User: The target is a TusA family sulfurtransferase from an unclassified Bartonella.

Target sequence: MAGFLKPIIYDLRGLKCPMPILKTARRLKNLASGDRLTILSDDPLAEQDFKDLCCKYHLKFDYHHRTGHIAFTIIVT

Starting nanobody, numbered sequentially along the chain: QVQLVETGGGLVQAGGSLRLSCVASGGSFIPLYMGWFRQAPGKERDFVAGILFSIGFDYYQDSVKGRFTISRDNAKNTVYLQMNSLKPEDTAVYYCKAIFHERGDPDDFSDVWGRGTLVTVSS

Folding the sequences together gives this model.
Amino acid sequence: MAGFLKPIIYDLRGLKCPMPILKTARRLKNLASGDRLTILSDDPLAEQDFKDLCCKYHLKFDYHHRTGHIAFTIIVT
Amino acid sequence: QVQLVETGGGLVQAGGSLRLSCVASGGSFIPLYMGWFRQAPGKERDFVAGILFSIGFDYYQDSVKGRFTISRDNAKNTVYLQMNSLKPEDTAVYYCKAIFHERGDPDDFSDVWGRGTLVTVSS
């Protein structure tokens, strides 16, 4: 069996607060359990905002810093 | 056509409290988001607090967590910012922002800013 899922990439670079968190919350509502959403953002508030959102709704997540942006992955449950 | 009017600013001593109000009018729709931003002299406009209407999620800049609370009036397109334990660093013009989508395209967002209300916190 294949052991990994490909994440859906949602590129929100260039958008400033509150658009990254607003668009992310709306996108998550249209995903099924087990889907992976990777958001790209260069808004300095995005990392903490996404963490707060995920903690509130008990969503698993990870993230990686890249040059000039963050790649934040949320696992829909 | 949507207009935002902020009220409640003023002069207050450090440690005091103020309550800002923002009323959205001129539209027949519910906003997706309303929030507060502030701009101190010589600084860029910074996020303070926001609320995502569809899921009821309120969130805050770290420097105001525990001191400021954003809330909404369930009957109106109105948000409030309760500001407690005010510090001189909180002195700024406070702006309300609302975001809504245009009909016919759920990904076509419009935003509007209010004119701002001045908050001055003296030591």

Structures and outcomes alike come from a prediction model's assessment of the interface, with nothing measured in a lab.

What do the binder substitutions Y33S and F109D do in the first trial?

Expert: Predicted binding is much weaker. In the starting binder, Y33 in CDR1 rests on the target's P18, and F109 in CDR3 lies against its M19, K23 and R26. The variant cannot be placed reliably, perhaps because two aromatic surfaces are lost at once. The starting design remains the template for further substitutions.

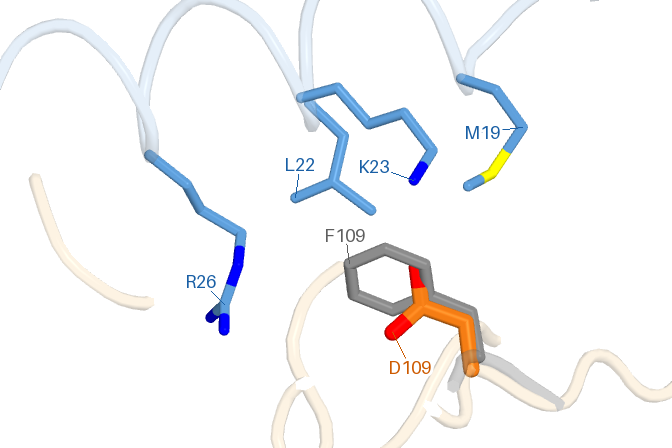
F109D is overlaid on the starting pose, with the old side chain gray, the new one orange and target residues M19, L22, K23 and R26 blue. The close-ups each come from a single predicted structure, whose polar contacts are dashed; the description keeps to bonds found in a majority of the models.

User: What about L52F with F109I?

Expert: The pair ranks far lower, and the template stays. L52 in CDR2 normally touches the target's L22, on the helix that binder F109 also covers. Both replacements are hydrophobic, yet no dependable pose emerges, which suggests that shape matters at one or both sites.

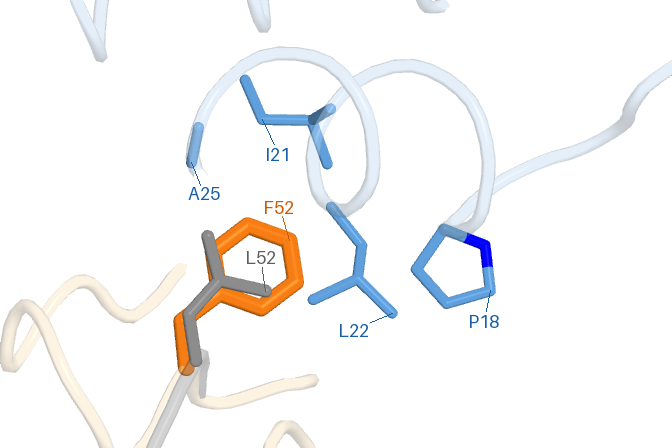
L52F is shown with target residues P18, I21, L22 and A25.

User: How does P31I do alone?

Expert: The calculation favors it, so it joins the template. Neither proline nor isoleucine at this CDR1 position keeps a steady hold on the target, although binder F109 gains contact with the target's L22. Removing proline may let the loop settle differently, but the contacts offer no direct explanation.

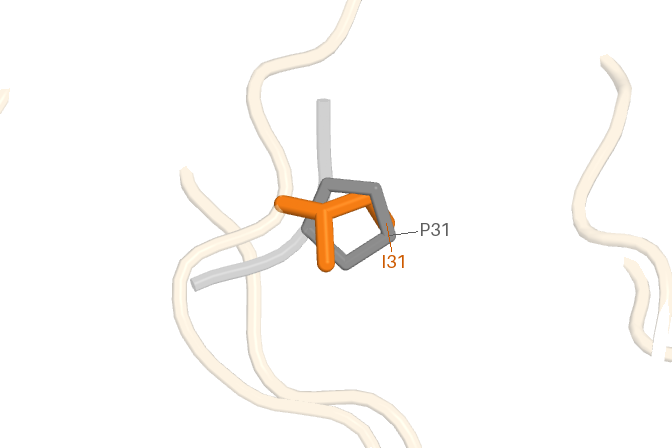
P31I is shown with no target residue near enough to draw.

User: And Y59N, D107S and F109D together?

Expert: They are predicted to destabilize the complex and are not kept. Y59 in CDR2 lies against the target's I21 and D49, whereas asparagine only hydrogen-bonds to D49. In CDR3, D107S removes a glancing contact with the target's R26, and F109D trades packing on its M19, L22 and R26 for a salt bridge to R26. Binder L32, F37 and L52 also lose contacts. The new polar bonds seem too little to repay the lost packing.

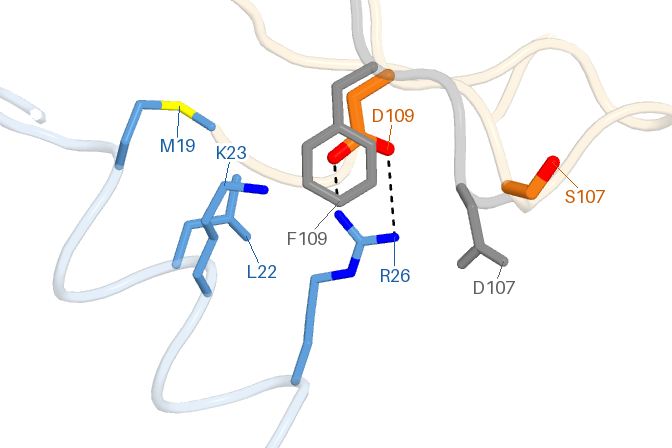
F109D and D107S appear beside target residues M19, L22, K23 and R26.

User: What happens with I55H and F109L?

Expert: The calculation strongly disfavors them, leaving the template unchanged. I55 in CDR2 sits against the target's Y57 and makes a backbone hydrogen bond to it. Histidine is more polar, and leucine at 109 lacks the flat ring, but without a trustworthy pose neither can be singled out.

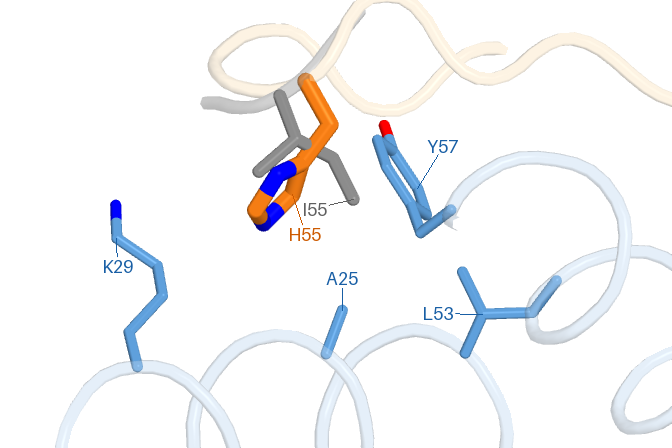
I55H is shown among target residues A25, K29, L53 and Y57.

User: How do Y33W and S54E fare?

Expert: Predicted binding is stronger, and both enter the template alongside P31I. Tryptophan keeps the tyrosine's contact with the target's P18. In CDR2, S54 only grazes the target's K29, while glutamate lies along it and forms a salt bridge. That charge pairing plausibly helps, though the larger ring may contribute too. The gain comes despite binder L52 losing contact with target I21, and binder I55 losing its hydrogen bond to target Y57.

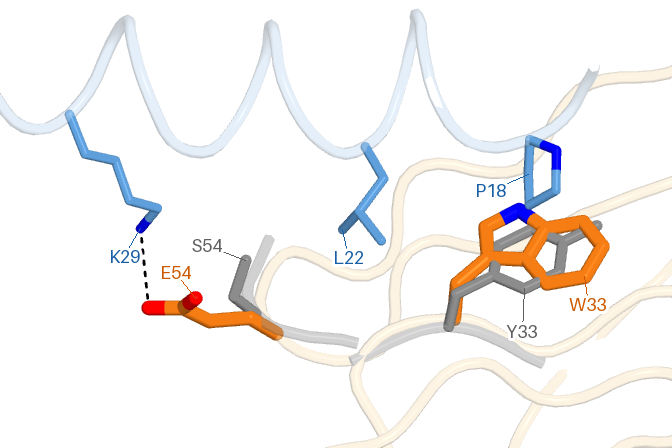
Y33W and S54E are drawn with target residues P18, L22 and K29.

User: What comes of L52I with P106W?

Expert: The ranking is essentially unchanged, so the template stays. Isoleucine keeps the leucine's contact with the target's L22 and adds its I21, while binder W33 also reaches L22. In CDR3, P106 makes a backbone hydrogen bond to the target's R26, whereas tryptophan finds no lasting contact. The gains and the loss may cancel.

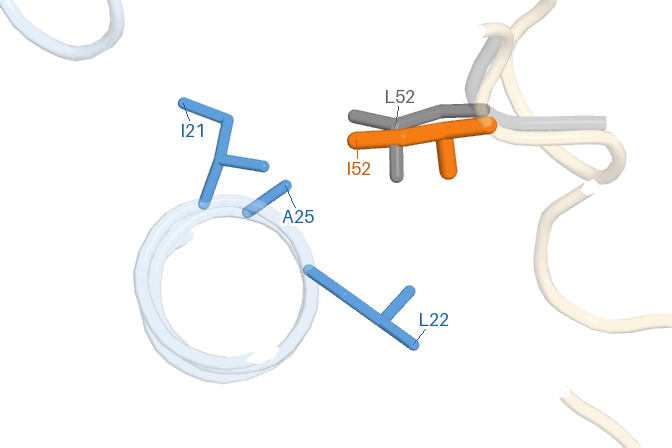
L52I appears with target residues I21, L22 and A25.

User: And F29V with F109D?

Expert: This variant ranks lower and is dropped. Binder position 29 in CDR1 has no steady target contact with either side chain. Aspartate at 109 forms salt bridges with the target's K23 and R26 but gives up the ring's packing on M19, L22 and R26. Matching charge here seems a poor exchange for covering nonpolar surface, although F29V could act indirectly.

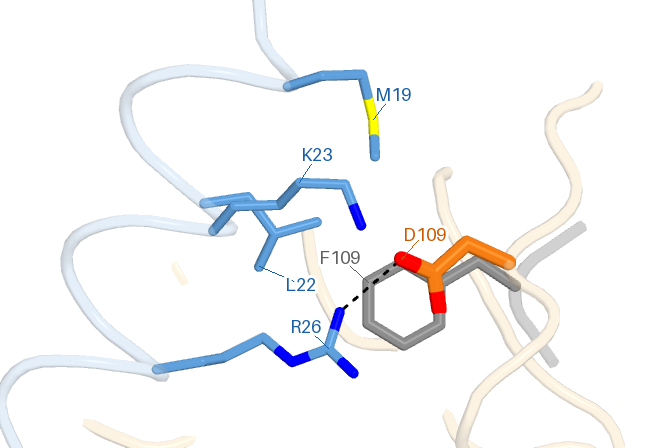
F109D is shown beside target residues M19, L22, K23 and R26.

User: What do L32I, E54Y and F109T do?

Expert: They are predicted to destabilize the complex greatly, and none is retained. In the template, L32 in CDR1 and F109 both touch the target's L22, and E54 pairs with its K29. The variant has no reliable placement, possibly because it loses both that negative charge and the ring at 109.

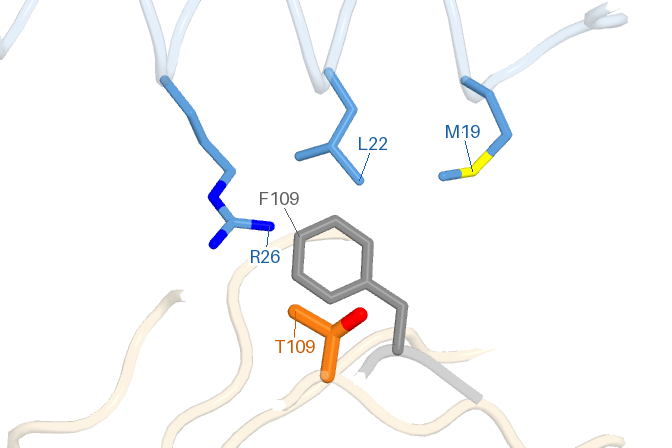
F109T is drawn with target residues M19, L22 and R26.

User: How about L32I, F57Y and Y59L?

Expert: Predicted binding is far weaker, so the template holds. Binder F57 in CDR2 nestles against the target's D52, L53, K56 and Y57, with binder Y59 covering I21 and D49 nearby. An added hydroxyl at 57, a lost ring at 59 or altered branching at 32 could each spoil the fit, but the new contacts are too uncertain to tell.

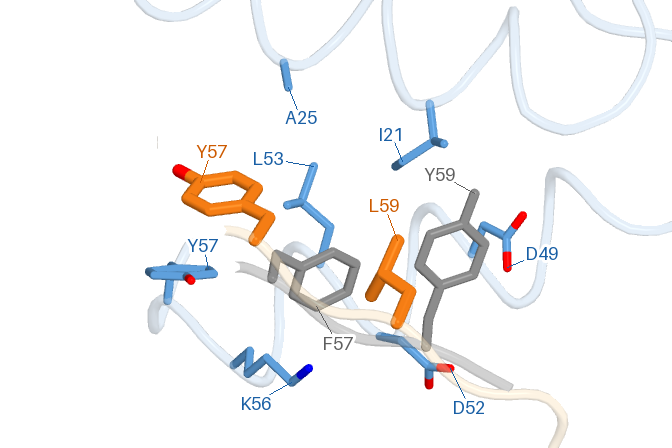
F57Y and Y59L appear among target residues including I21, D49, D52, L53, K56 and Y57.

User: What if L52Y, F57Y and I99L are combined?

Expert: The combination is heavily disfavored by the calculation and is discarded. I99 in CDR3 ordinarily covers the target's P18, M19 and L22, and binder L52 shares L22. No clear pose results. Crowding of this nonpolar patch is one possible cause, and the hydroxyl at binder position 57 is another.

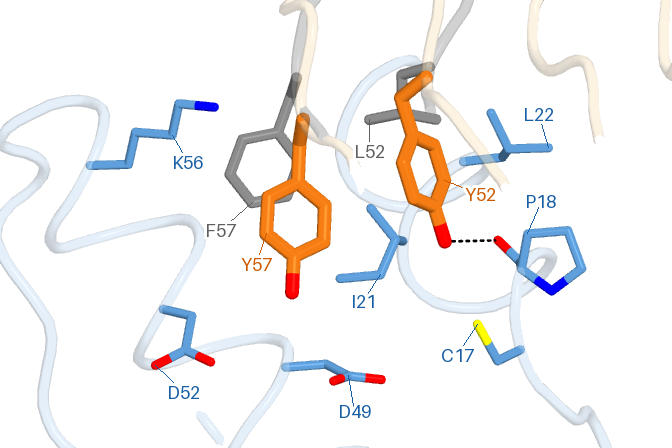
F57Y and L52Y are shown with target residues including P18, I21, L22, D52 and K56.

User: What does the trial of L32F, W33V and F109S give?

Expert: It ranks far below the template, which stays. The substitutions remove the rings lying on the target's P18 and M19, while enlarging a side chain next to its L22. A new ring at 32 apparently cannot make up for the others, though the variant's arrangement is unresolved.

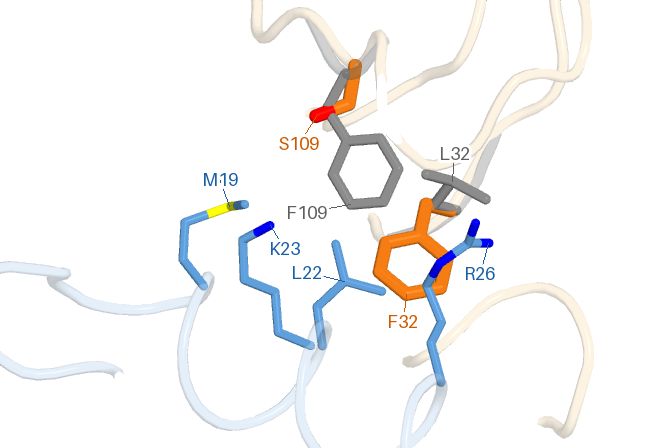
F109S and L32F are overlaid on the template's pose beside target residues M19, L22, K23 and R26.

User: And L32N, I55V and F57A?

Expert: These are predicted to destabilize the complex severely and are set aside. Asparagine puts a polar group where leucine meets the target's L22, valine shortens the side chain on its Y57, and alanine removes the ring against its D52, L53 and K56. Lost hydrophobic contact is a likely reason that no convincing pose appears.

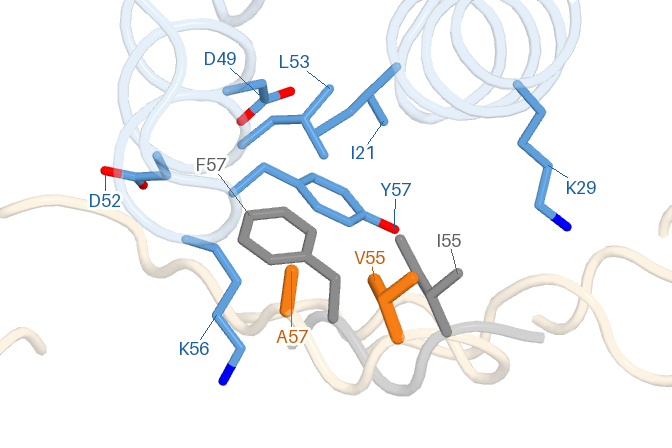
F57A and I55V are drawn with target residues including I21, D52, L53, K56 and Y57.

User: How do L32T, F57P and Y59R compare?

Expert: They rank much lower, and the template is unchanged. The leucine on the target's L22 goes, as do both CDR2 rings along its helix from D49 to Y57. Arginine could in principle pair with target D49, but there is no reliable pose to support that, and proline may also distort the binder's backbone.

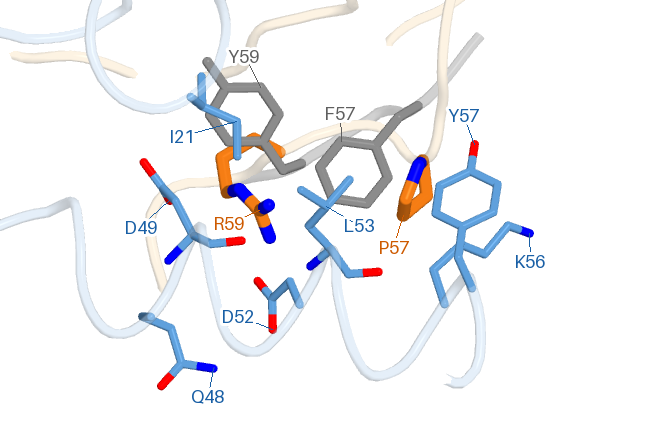
F57P and Y59R are overlaid on the template's pose near target residues including I21, Q48, D49, D52 and L53.

User: What is the effect of I55T with P106R?

Expert: Predicted binding is weaker, so neither is carried forward. Threonine only brushes the target's Y57, where isoleucine sits snugly. Arginine makes just a passing contact with the target's R26, in place of proline's backbone hydrogen bond. Either loss may matter, as may bringing two positive charges close together.

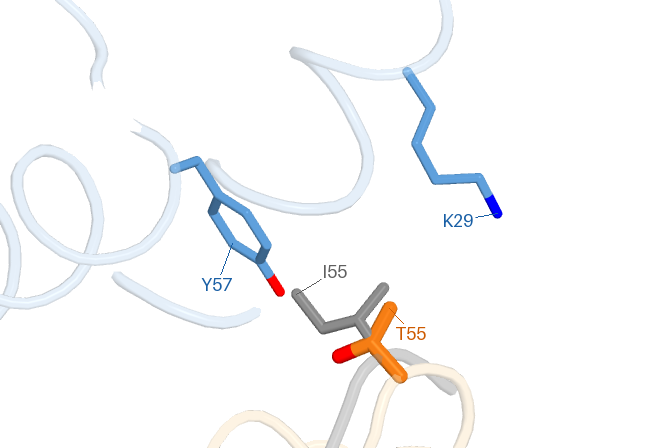
I55T appears beside target residues K29 and Y57.

User: What about W33A with F109D?

Expert: The calculation disfavors this pair by a wide margin, and the template stays. The rings on the target's P18 and on its M19, L22 and R26 are both gone, and the binder cannot be positioned with confidence. F109D variants that keep an aromatic residue at 33 suffer less, which suggests that covering P18 matters, though their other substitutions differ.

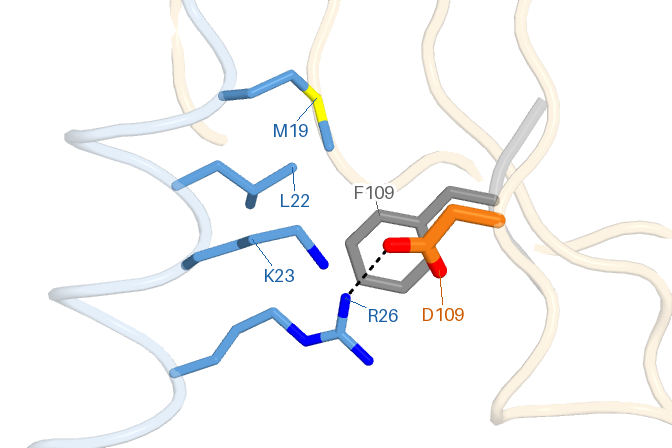
F109D is drawn against target residues M19, L22, K23 and R26.

User: How do L52Y, F57W and Y59F turn out?

Expert: Predicted binding is much weaker, and they are not adopted. The side chains facing the target's L22 and L53 both grow, and the ring beside its D49 loses a hydroxyl. The new contacts cannot be trusted, but aromatic character in CDR2 does not seem sufficient, perhaps because space is limited.

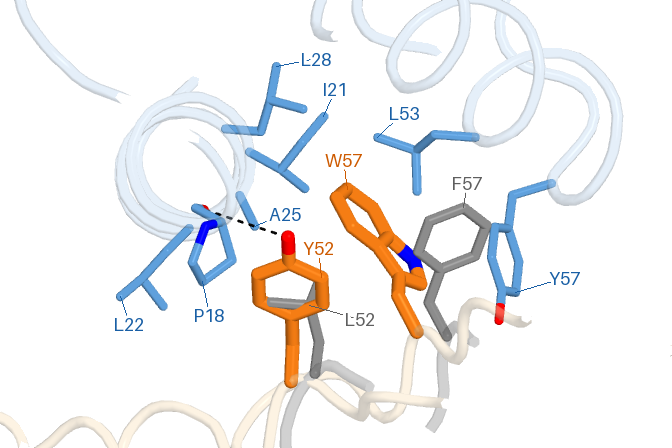
F57W and L52Y are shown among target residues including I21, L22, A25, L53 and Y57.

User: What happens with D58L, I99V and F109Y?

Expert: They are predicted to stabilize the complex, and all three join the template. Tyrosine at 109 lies on the target's M19, K23 and R26, where phenylalanine covers M19, L22 and R26, and it adds a hydrogen bond to R26. Valine preserves isoleucine's contacts with the target's P18, M19 and L22. Position 58 in CDR2 has no steady contact before or after. Binder L32 and E54 also gain packing on target R26, and binder L52 on target I21. Adding a polar bond while keeping the ring is a plausible explanation, but no substitution is isolated here.

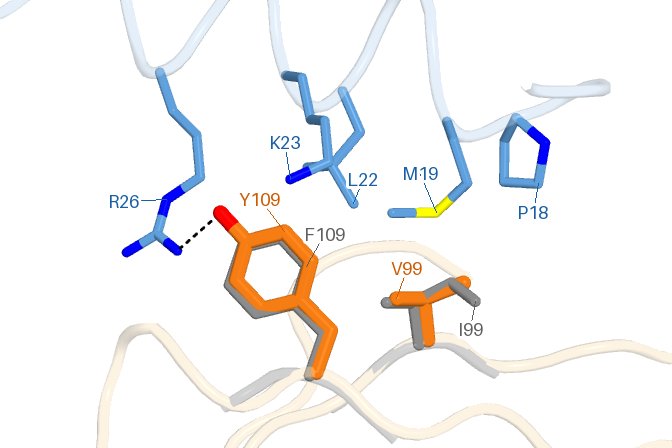
F109Y and I99V appear with target residues P18, M19, L22, K23 and R26.

User: And E54F, F57L and Y59S?

Expert: The variant ranks lower and is not kept. Phenylalanine at 54 lies on the target's A25, R26 and K29 but forfeits glutamate's salt bridges to the latter two. Leucine at 57 retains the target's I21, D52 and L53 without reaching its K56 and Y57. Serine at 59 hydrogen-bonds to target D49 but loses tyrosine's packing there and on I21. Other contacts shift too, including a new salt bridge from binder D107 to target R26, apparently without offsetting the losses.

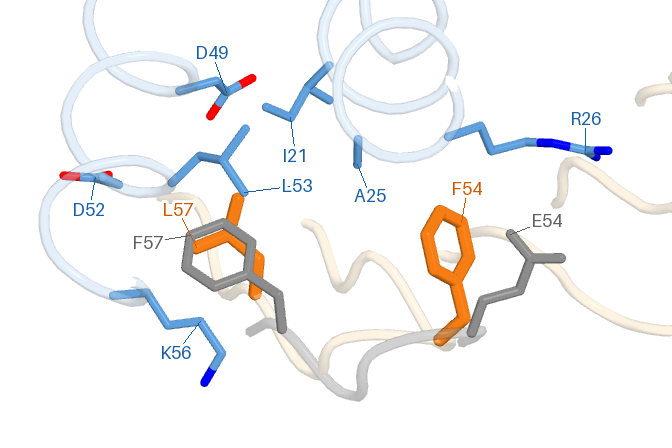
F57L and E54F are drawn with target residues including I21, A25, R26, D52 and L53.

User: Which design is best overall, and what does this target want from a binder?

Expert: The best carries P31I, Y33W, S54E, D58L, I99V and F109Y. It ranks far higher than the start, and its interface is predicted with confidence.

Final sequence: QVQLVETGGGLVQAGGSLRLSCVASGGSFIILWMGWFRQAPGKERDFVAGILFEIGFLYYQDSVKGRFTISRDNAKNTVYLQMNSLKPEDTAVYYCKAVFHERGDPDDYSDVWGRGTLVTVSS

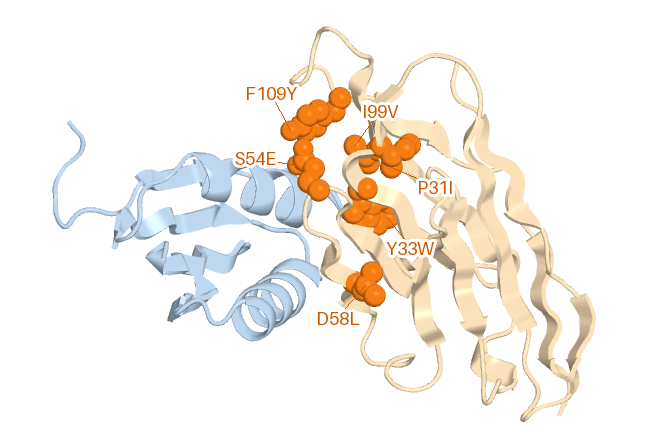
The whole complex shows the target in pale blue and the binder in pale orange, with side chains that differ from the start as orange spheres.

The predictions favor close hydrophobic coverage of the target's P18, M19, I21 and L22. The binder supplies it with an aromatic ring at 33 and aliphatic side chains at 32, 52 and 99. At 109 the favored designs have a ring, with tyrosine also offering a hydrogen bond to the target's R26. An acidic residue at binder position 54 suits the target's basic R26 and K29.

Along the target's helix from D49 to Y57, the predictions favor keeping binder I55, F57 and Y59. The binder's P106 backbone bonds to target R26. Its F37 and F47 on target C17, K65 on D52 and K97 on P18 complete the interface, though no trial varies those four.

The calculation disfavors variants that replace the rings at 33, 57, 59 or 109 with nonaromatic side chains, even when a new salt bridge or hydrogen bond appears, as well as those that add bulk at 52 or 57. These patterns come from combined substitutions, so each position's share remains an inference.